# Side-chain choices for a minibinder against a Gordonibacter acetyltransferase

Target sequence: MDVTLRPFEDDDLPRLRRWLAADHVRPWFEQPEDWMAEVEGRHGEYAWISHFVIEADGDPAGFCQLYPFSASGEDWNGALPVEGTYSLDYLLGEPTLLRRGIARAALSQLIGLIAAEPDAERIIVQPDRENVASRGLLRALGFAYDEADDLFAMDV

Starting binder, 74 residues: ESAQERHAEQREILARNGHSPESQAEEIYALGRRLEEAGKKERAASKYRWLLRQKNLTDEQRAAVERRLEELAR

A model of the two together, with the target as the first chain:
């Protein structure tokens, strides 16, 4: 299985909309029109987010993004500094692709892209407590869980 | 806008150029070296420690990274 990332393109919009509507995705990606608007604005208002398509053997398989936390206005970083902090989001588009190592390979590459940012010092992620699969994957990738702030962190 | 645009542009360039795992490791090593030259020793060490956790480093690359960390510890 050859897993790669490529920049998101307008031709991906219909497939992202379909993925966001899927039963295995909806619980974790609420308000799909907000997600669509952010991606549609990736060359303007949301240029601070880097959006990618996950490909498996050359076929579109999922979506992921990375962003500097300081640009987001988000505040769930707990005791960790806003400066130098990045975050990420990901999904796989088809339930049959789950548990095949695709998300692990994609996130490993995405983490590498963050690590290459000159100002990046750490990555934080806060999946829903009920999202057991995502939380397990983050641990497998080497994120440490912070119980006090209910977040996963990795130094980069 | 301009700082965020530069960051987004850099990320796109890295995504296009960083397709190869070997190329990405070399870029992050070079970043570590620039951080050292800028006096940002803790940030440089963090990049080097991150590299050592990657399974795609050659023995030569690993030795080079370990040497930098040892020097920073002095």
């Amino acid at each position: 299985m050859d897993v790669t990332l490529r920049p998101f393109e307008d031709d991906d919009l219909p497939r992202l909309r379909r993925w966001l509507a899927a039963d295995h995705v909806r619980p974790w990606f609420e308000q799909p029109e907000d997600w669509m608007a952010e991606v549609e604005g990736r060359h303007g208002e949301y240029a601070w987010i880097s959006h990618f398509v996950i490909e498996a053997d050359g076929d579109p398989a999922g979506f992921c993004q990375l962003y500097p936390f300081s640009a987001s206005g988000e505040d769930w970083n707990g005791a960790l500094p806003v400066e130098g902090t990045y975050s990420l989001d990901y999904l796989l588009g088809e339930p049959t692709l789950l548990r095949r190592g695709i998300a692990r390979a994609a996130l490993s590459q995405l983490i590498g892209l963050i690590a290459a940012e000159p100002d990046a010092e750490r990555i934080i992620v806060q999946p829903d407590r009920e999202n057991v699969a995502s939380r397990g994957l983050l641990r497998a990738l080497g994120f440490a869980y912070d119980e006090a702030d209910d977040l996963f962190a990795m130094d980069v | 806008e301009s700082a965020q645009e530069r960051h987004a542009e850099q990320r796109e360039i890295l995504a296009r150029n960083g397709h190869s795992p070997e190329s990405q490791a070399e870029e992050i090593y070079a970043l570590g070296r620039r951080l050292e030259e800028a006096g940002k020793k803790e940030r440089a060490a963090s990049k080097y420690r991150w590299l050592l956790r990657q399974k795609n480093l050659t023995d030569e690359q690993r030795a080079a990274v370990e040497r930098r960390l040892e020097e920073l510890a002095r």

The target is a Gordonibacter protein from the acetyltransferase group that includes N-acetylases of ribosomal proteins. The site centers on a target helix carrying I111, G112, A115 and A116, the acidic loop after it (E117 to E121), and the C-terminal residues M154 to V156. Binder helices 2 and 3 cover this patch, while helix 1 reaches target S50.

All structures and binding effects here are computed predictions rather than measurements. Each variant is built on, and compared with, the best binder so far, called the baseline.

## Around the target helix and acidic loop

The first variant combines H7->R in helix 1 with Q24->V in helix 2. H7 has no stable contact with the target, and Q24 rests on target G112. The result: essentially no change in predicted binding. R7 forms salt bridges with target E117 and D119, and V24 still covers G112. Exposed charge pairs may gain little over their interactions with water. Neither substitution is kept.

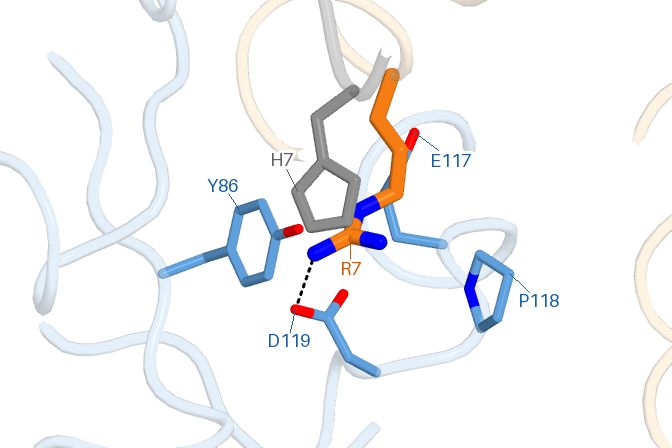
H7->R near target Y86, E117, P118 and D119, with the old side chain in gray, the new one in orange and target residues in blue. The close-ups each come from a single predicted structure, whose polar contacts are dashed; the text goes by what most predictions agree on, which may be fewer bonds.

Next, A15->I is paired with K47->M. A15 makes no consistent target contact, while K47, in helix 3, hydrogen-bonds to the backbone of target A115, E117 and A120 and lies against V156. Predicted affinity stands far below the baseline's, and the binder cannot be placed reliably. Lysine's ammonium group suits the exposed carbonyls at the end of a helix, and methionine cannot donate those bonds. That is a plausible cause, though this pair does not isolate it.

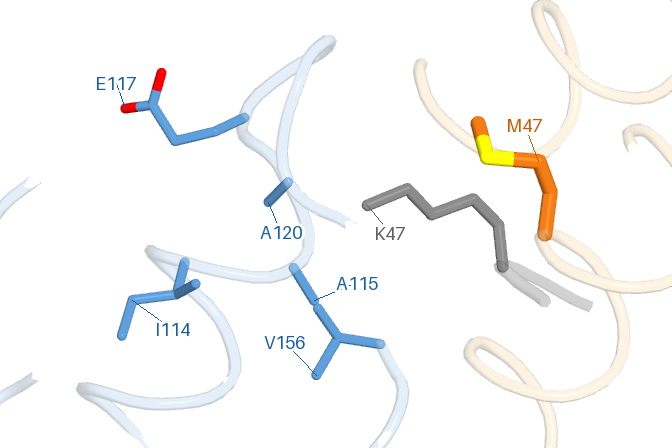
K47->M, with the variant laid onto the baseline pose beside target A115, E117, A120 and V156.

Another variant joins S46->H to K47->M. S46 hydrogen-bonds to the backbone of target V156, the residue that K47 also touches. Once both are made, the modelled interaction is severely undermined, with no dependable pose. Suspicion falls on K47->M, common to both pairs, but either partner could do harm too.

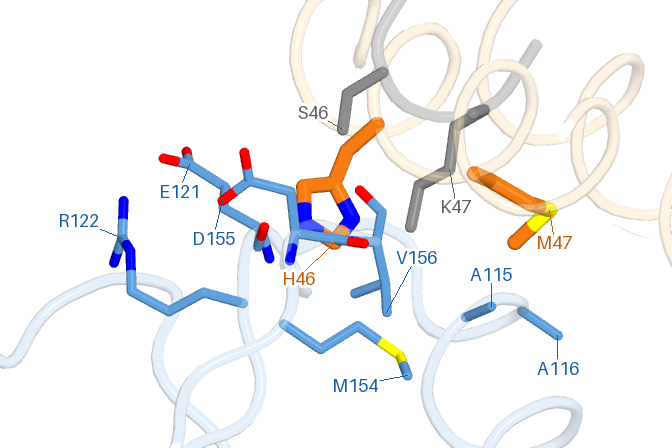
K47->M and S46->H, laid onto the baseline pose near target A115, E121 and M154 to V156.

W50->L alters a helix 3 residue that sits on target I111, G112, A115 and V156. Against the baseline, this variant loses on predicted affinity. Leucine reaches the same residues except G112. Binder I28 picks up G112, but L31 leaves target A116, and S46 and R53 lose their bonds to the target's C-terminal backbone. Leucine may fill this space too poorly to hold helix 3 in position.

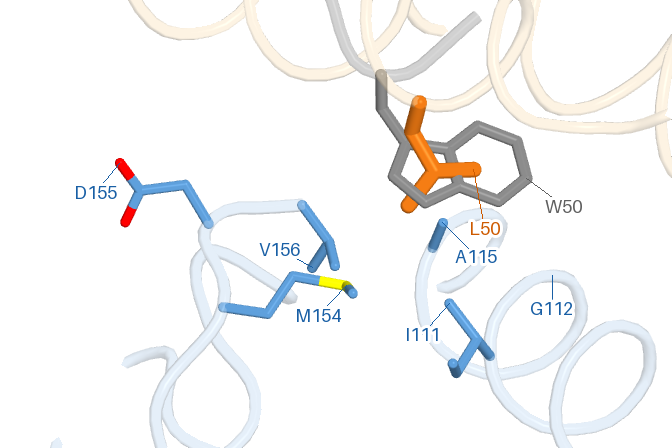
W50->L among target I111, G112, A115 and V156.

In helix 2, L31 touches target A116 and P118. L31->F: a far worse predicted binder. No trustworthy arrangement emerges, so the new contacts are unknown. A rigid ring is probably hard to accommodate where the target helix turns into the loop.

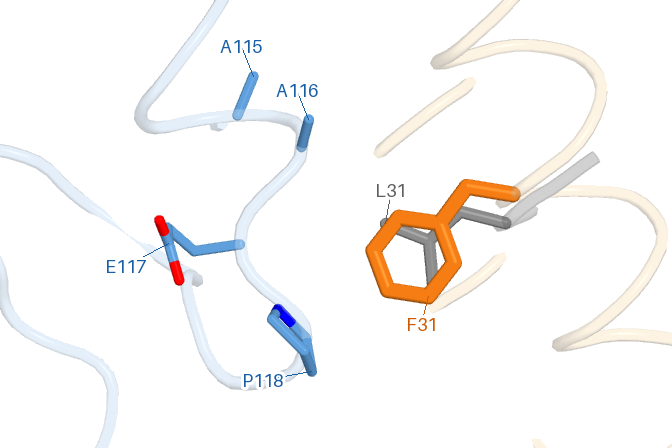
L31->F beside target A115 to P118.

A15->S adds a hydroxyl at a helix 1 position with no regular target partner. Expected affinity stands about level with the baseline's. Serine finds no partner either, which likely explains the indifference, and alanine stays.

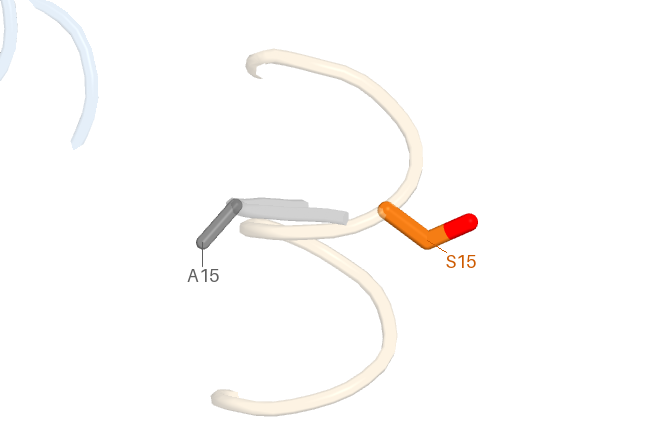
A15->S, with the old binder laid onto the new pose and no target residue close enough to draw.

I28->A trims a helix 2 side chain that covers target A115 and A116. Once it is made, the predicted interaction is weakened. Alanine no longer keeps hold of the target, although binder Q24 gains a hydrogen bond to the backbone of target Q109. With such small residues on the target helix, the binder apparently has to supply the bulk.

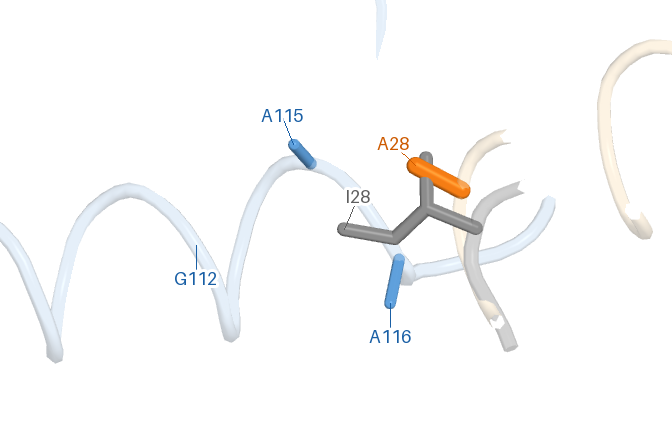
I28->A opposite target G112, A115 and A116.

R43, in helix 3, leans on target E121 and forms a salt bridge with it. The R43->Y variant loses heavily on computed affinity and has no well-defined binding mode. Either the missing charge or an awkwardly placed ring could be responsible. The starting design remains the baseline.

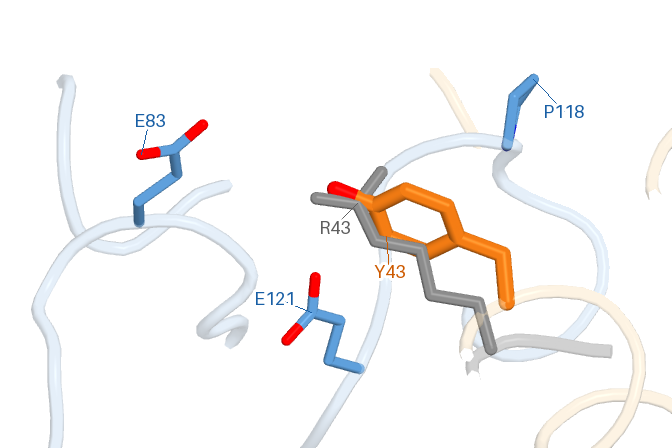
R43->Y, laid onto the baseline pose near target E83, P118 and E121.

## The hydrophobic center and its neighbors

R11->K comes together with W50->F. R11 contacts target S50, and W50 occupies the patch around target I111, G112, A115 and V156. The outcome: a better predicted binder, and both substitutions enter the baseline. The binder shifts, putting K11 against target P7 and F50 against target I111, A115, M154 and V156. Binder L14 now meets target R6 and P7, and binder N17 meets target L113. Phenylalanine may offer a flat surface that leucine lacks while fitting more easily than tryptophan, but this variant alone cannot divide the credit.

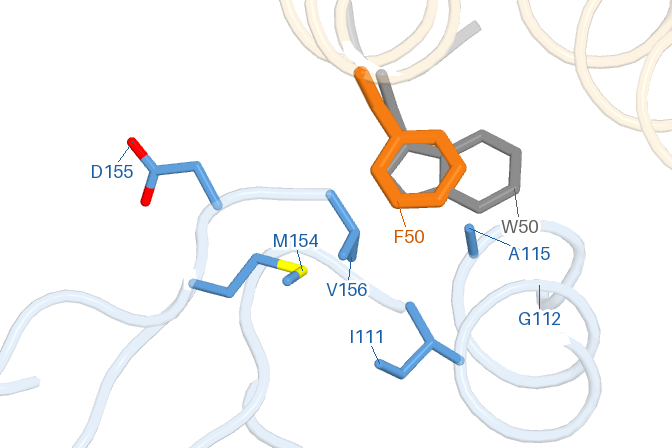
W50->F among target I111, A115, M154 and V156.

The next pair is Q10->L and I28->F. In the new baseline, Q10 touches and hydrogen-bonds to target S50, and I28 covers target A115 and A116. Modelled affinity falls far below the baseline's. L10 lies against target F52 without the hydrogen bond. F28 spreads onto target G112, while binder Q24 loses both that contact and its bond to the target Q109 backbone. Lost polarity at position 10, crowding at 28, or both could explain it.

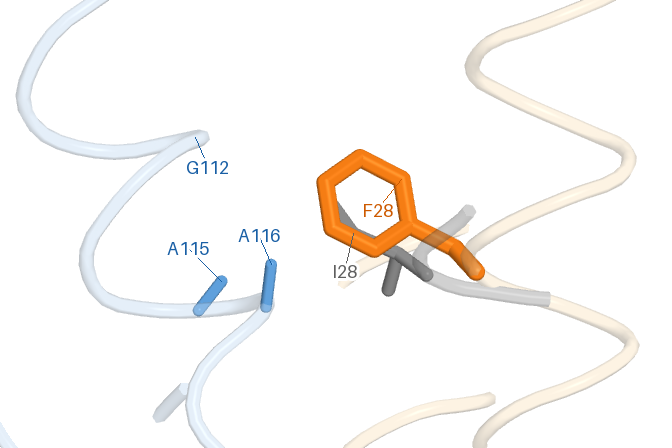
I28->F facing target G112, A115 and A116.

R43->S shortens a residue that now bonds to the backbone of target P118 and A120 and rests on E121. With serine in place, the predicted interaction is roughly preserved, and the baseline keeps arginine. S43 only grazes target E121. Arginine's contacts seem dispensable in this pose, suggesting that tyrosine's earlier problem has more to do with shape than charge.

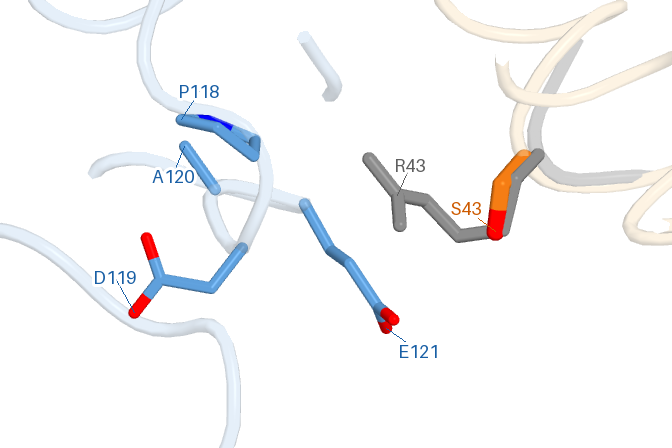
R43->S alongside the target loop from P118 to E121.

## Helix 1 and the loop that follows it

Binder R6 lies against target A47. The R6->W variant roughly ties the baseline on predicted affinity and is not kept. Tryptophan touches target R42, H43 and A47 and hydrogen-bonds to the R42 backbone, while binder N17 comes off target L113. The gains and the loss may cancel.

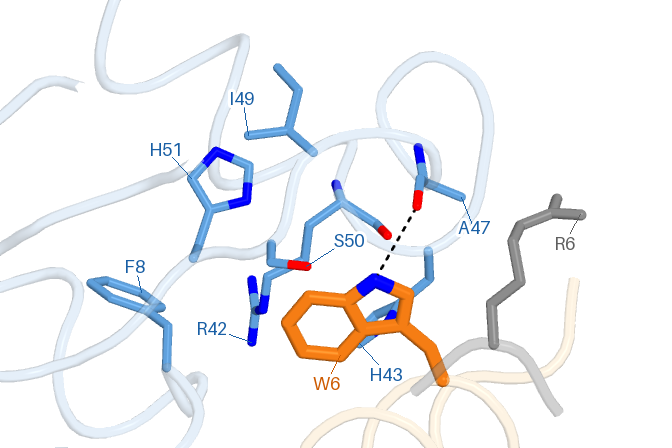
R6->W near target R42, H43, A47 and I49 to H51.

Binder E9 has no persistent target contact. E9->R: a better binder by prediction, and the new baseline. R9 makes a salt bridge with target E117 and touches P118. Binder R6 also reaches target E117, and binder A3 meets target A47. In exchange, binder L14 leaves target R6 and P7, binder N17 leaves target L113, and binder E1 approaches the similarly charged E117. Replacing a negative charge with a positive one beside the acidic loop probably outweighs those costs.

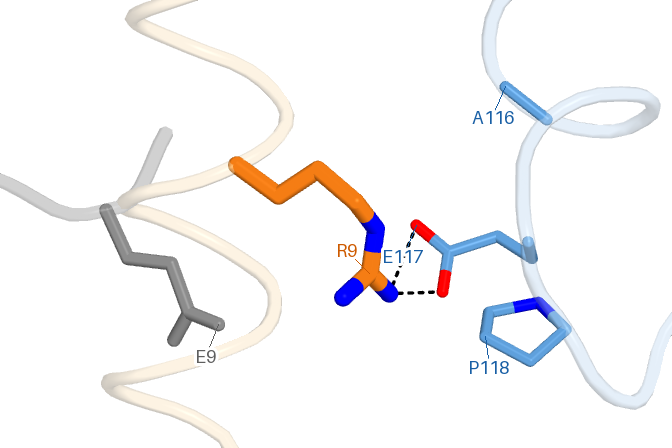
E9->R beside target A116, E117 and P118, with the old binder laid onto the new pose.

H19->G removes a side chain that has no lasting target contact, in the loop between binder helices 1 and 2. Predicted affinity stands above the baseline's, so glycine is carried forward. G19 merely brushes target Q109, and the contacts do not explain the gain. Glycine might let the loop turn more comfortably.

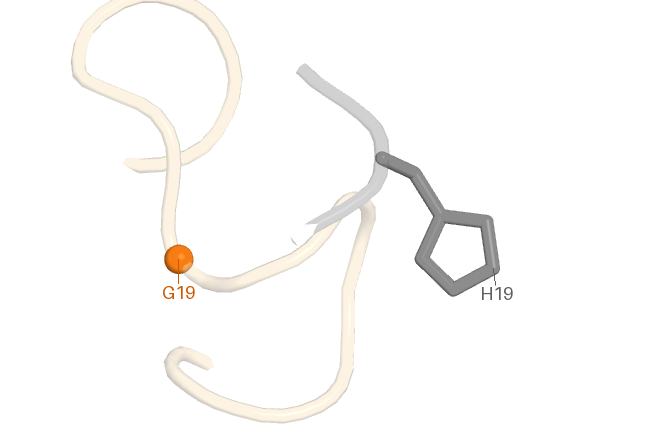
H19->G, with the old binder overlaid on the new pose and no target residue near enough to show.

## The central patch and its polar flanks

F50->W restores tryptophan where phenylalanine contacts target I111, A115 and V156. Once it is made, the computed interaction is undermined. W50 adds target G112 to those contacts, but binder Q10 loses a hydrogen bond to target E117. This single substitution supports a preference for phenylalanine itself, perhaps because the larger ring disturbs how the rest of the binder sits.

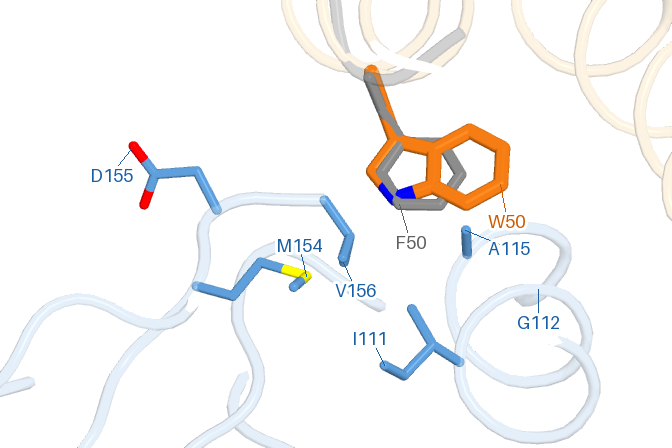
F50->W among target I111, G112, A115 and V156.

Q24 lies on target Q109 and G112 and hydrogen-bonds to the Q109 backbone. Against the baseline, Q24->F about ties on expected affinity, so glutamine stays. The ring covers target Q109, G112 and L113, and binder K11 regains target P7. Meanwhile, binder R6 leaves target P68 and binder I28 leaves target G112. Taken with the earlier valine variant, this suggests a tolerant position.

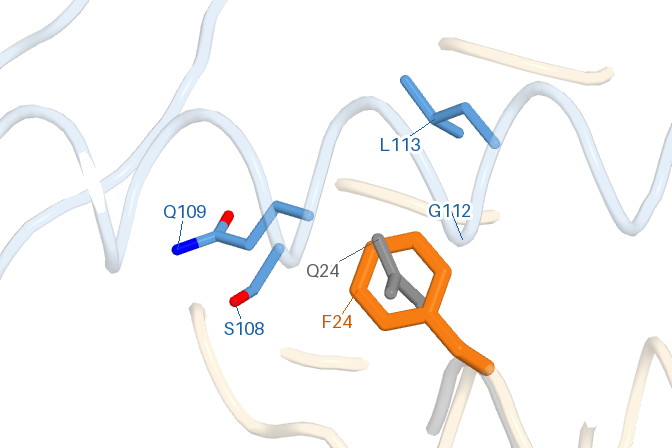
Q24->F next to target S108, Q109, G112 and L113.

R6->Y replaces a binder arginine that now touches target P68 and forms a salt bridge with E117. The prediction: a far worse binder. The pose moves, with Y6 against target R42, H43 and A47 and hydrogen-bonded to the I49 backbone and to H51. Binder A3 and H7 give up contacts with target A47, A3 moving to target H43 and H7 to target P7 and E9. Tryptophan's neutral result comes from a baseline where R6 does not yet engage E117, so the likely cost here is losing that salt bridge and displacing helix 1.

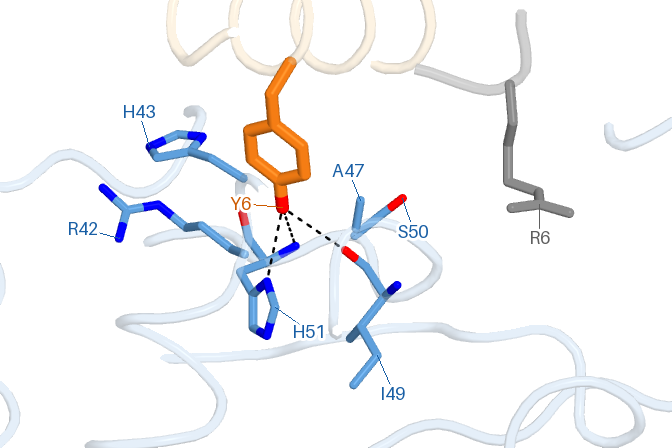
R6->Y near target R42, H43, A47, I49 and H51, with the old binder laid onto the new pose.

K47->W changes the lysine that bonds to the backbone of target A115 and A120 and touches V156. Predicted affinity stands far below the baseline's. Tryptophan settles on target I111, A115 and V156, but the binder shifts, and its H7, R9 and I28 lose packing against target S50, P118 and G112, respectively. As the methionine variants also suggest, hydrophobic bulk seems a poor replacement for lysine's backbone bonds.

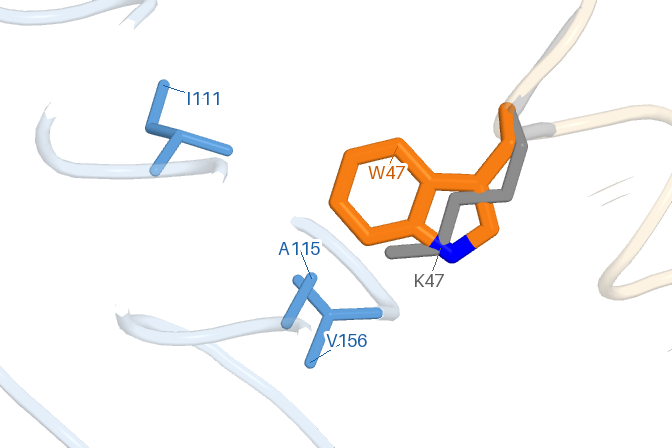
K47->W against target I111, A115 and V156, with the old binder laid onto the new pose.

## The whole interface

The best design carries E9->R, R11->K, H19->G and W50->F. It is predicted to bind far better than the start, with a confidently modelled interface.

Its sequence: ESAQERHARQKEILARNGGSPESQAEEIYALGRRLEEAGKKERAASKYRFLLRQKNLTDEQRAAVERRLEELAR

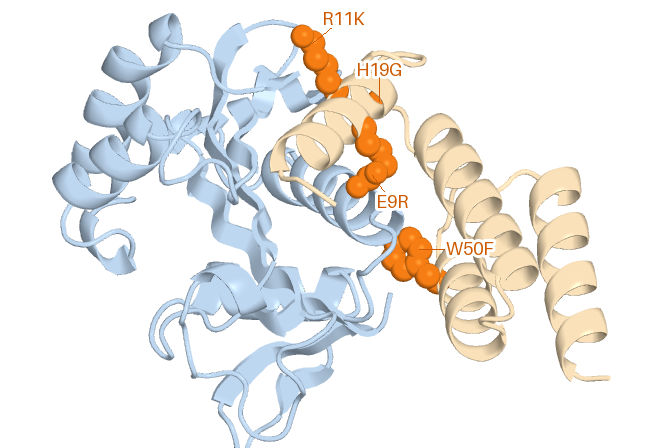
The whole final complex, with the target in pale blue, the binder in pale orange and side chains that differ from the start as orange spheres.

At the center, the predictions favor hydrophobic side chains of closely matched size. Binder F50 suits target I111, A115 and V156 better than tryptophan, which in turn beats leucine. Binder I28 and L31 supply medium aliphatic groups over target G112, A115, A116 and P118. Avoid alanine at 28 and phenylalanine at 31; phenylalanine at 28 is suspect, though tested only alongside Q10->L.

Around that center, the predictions favor positive charges and hydrogen-bond donors: K47 for the backbone at the end of the target helix, R6 and R9 for target E117, and probably Q10 for target S50 and E117. Glycine is preferred at binder position 19. Position 24 accepts varied side chains, and 43 accepts serine but fares badly with tyrosine. Avoid trading K47 or a salt-bridged R6 for an aromatic ring, since predicted binding drops sharply even when the ring finds contacts of its own.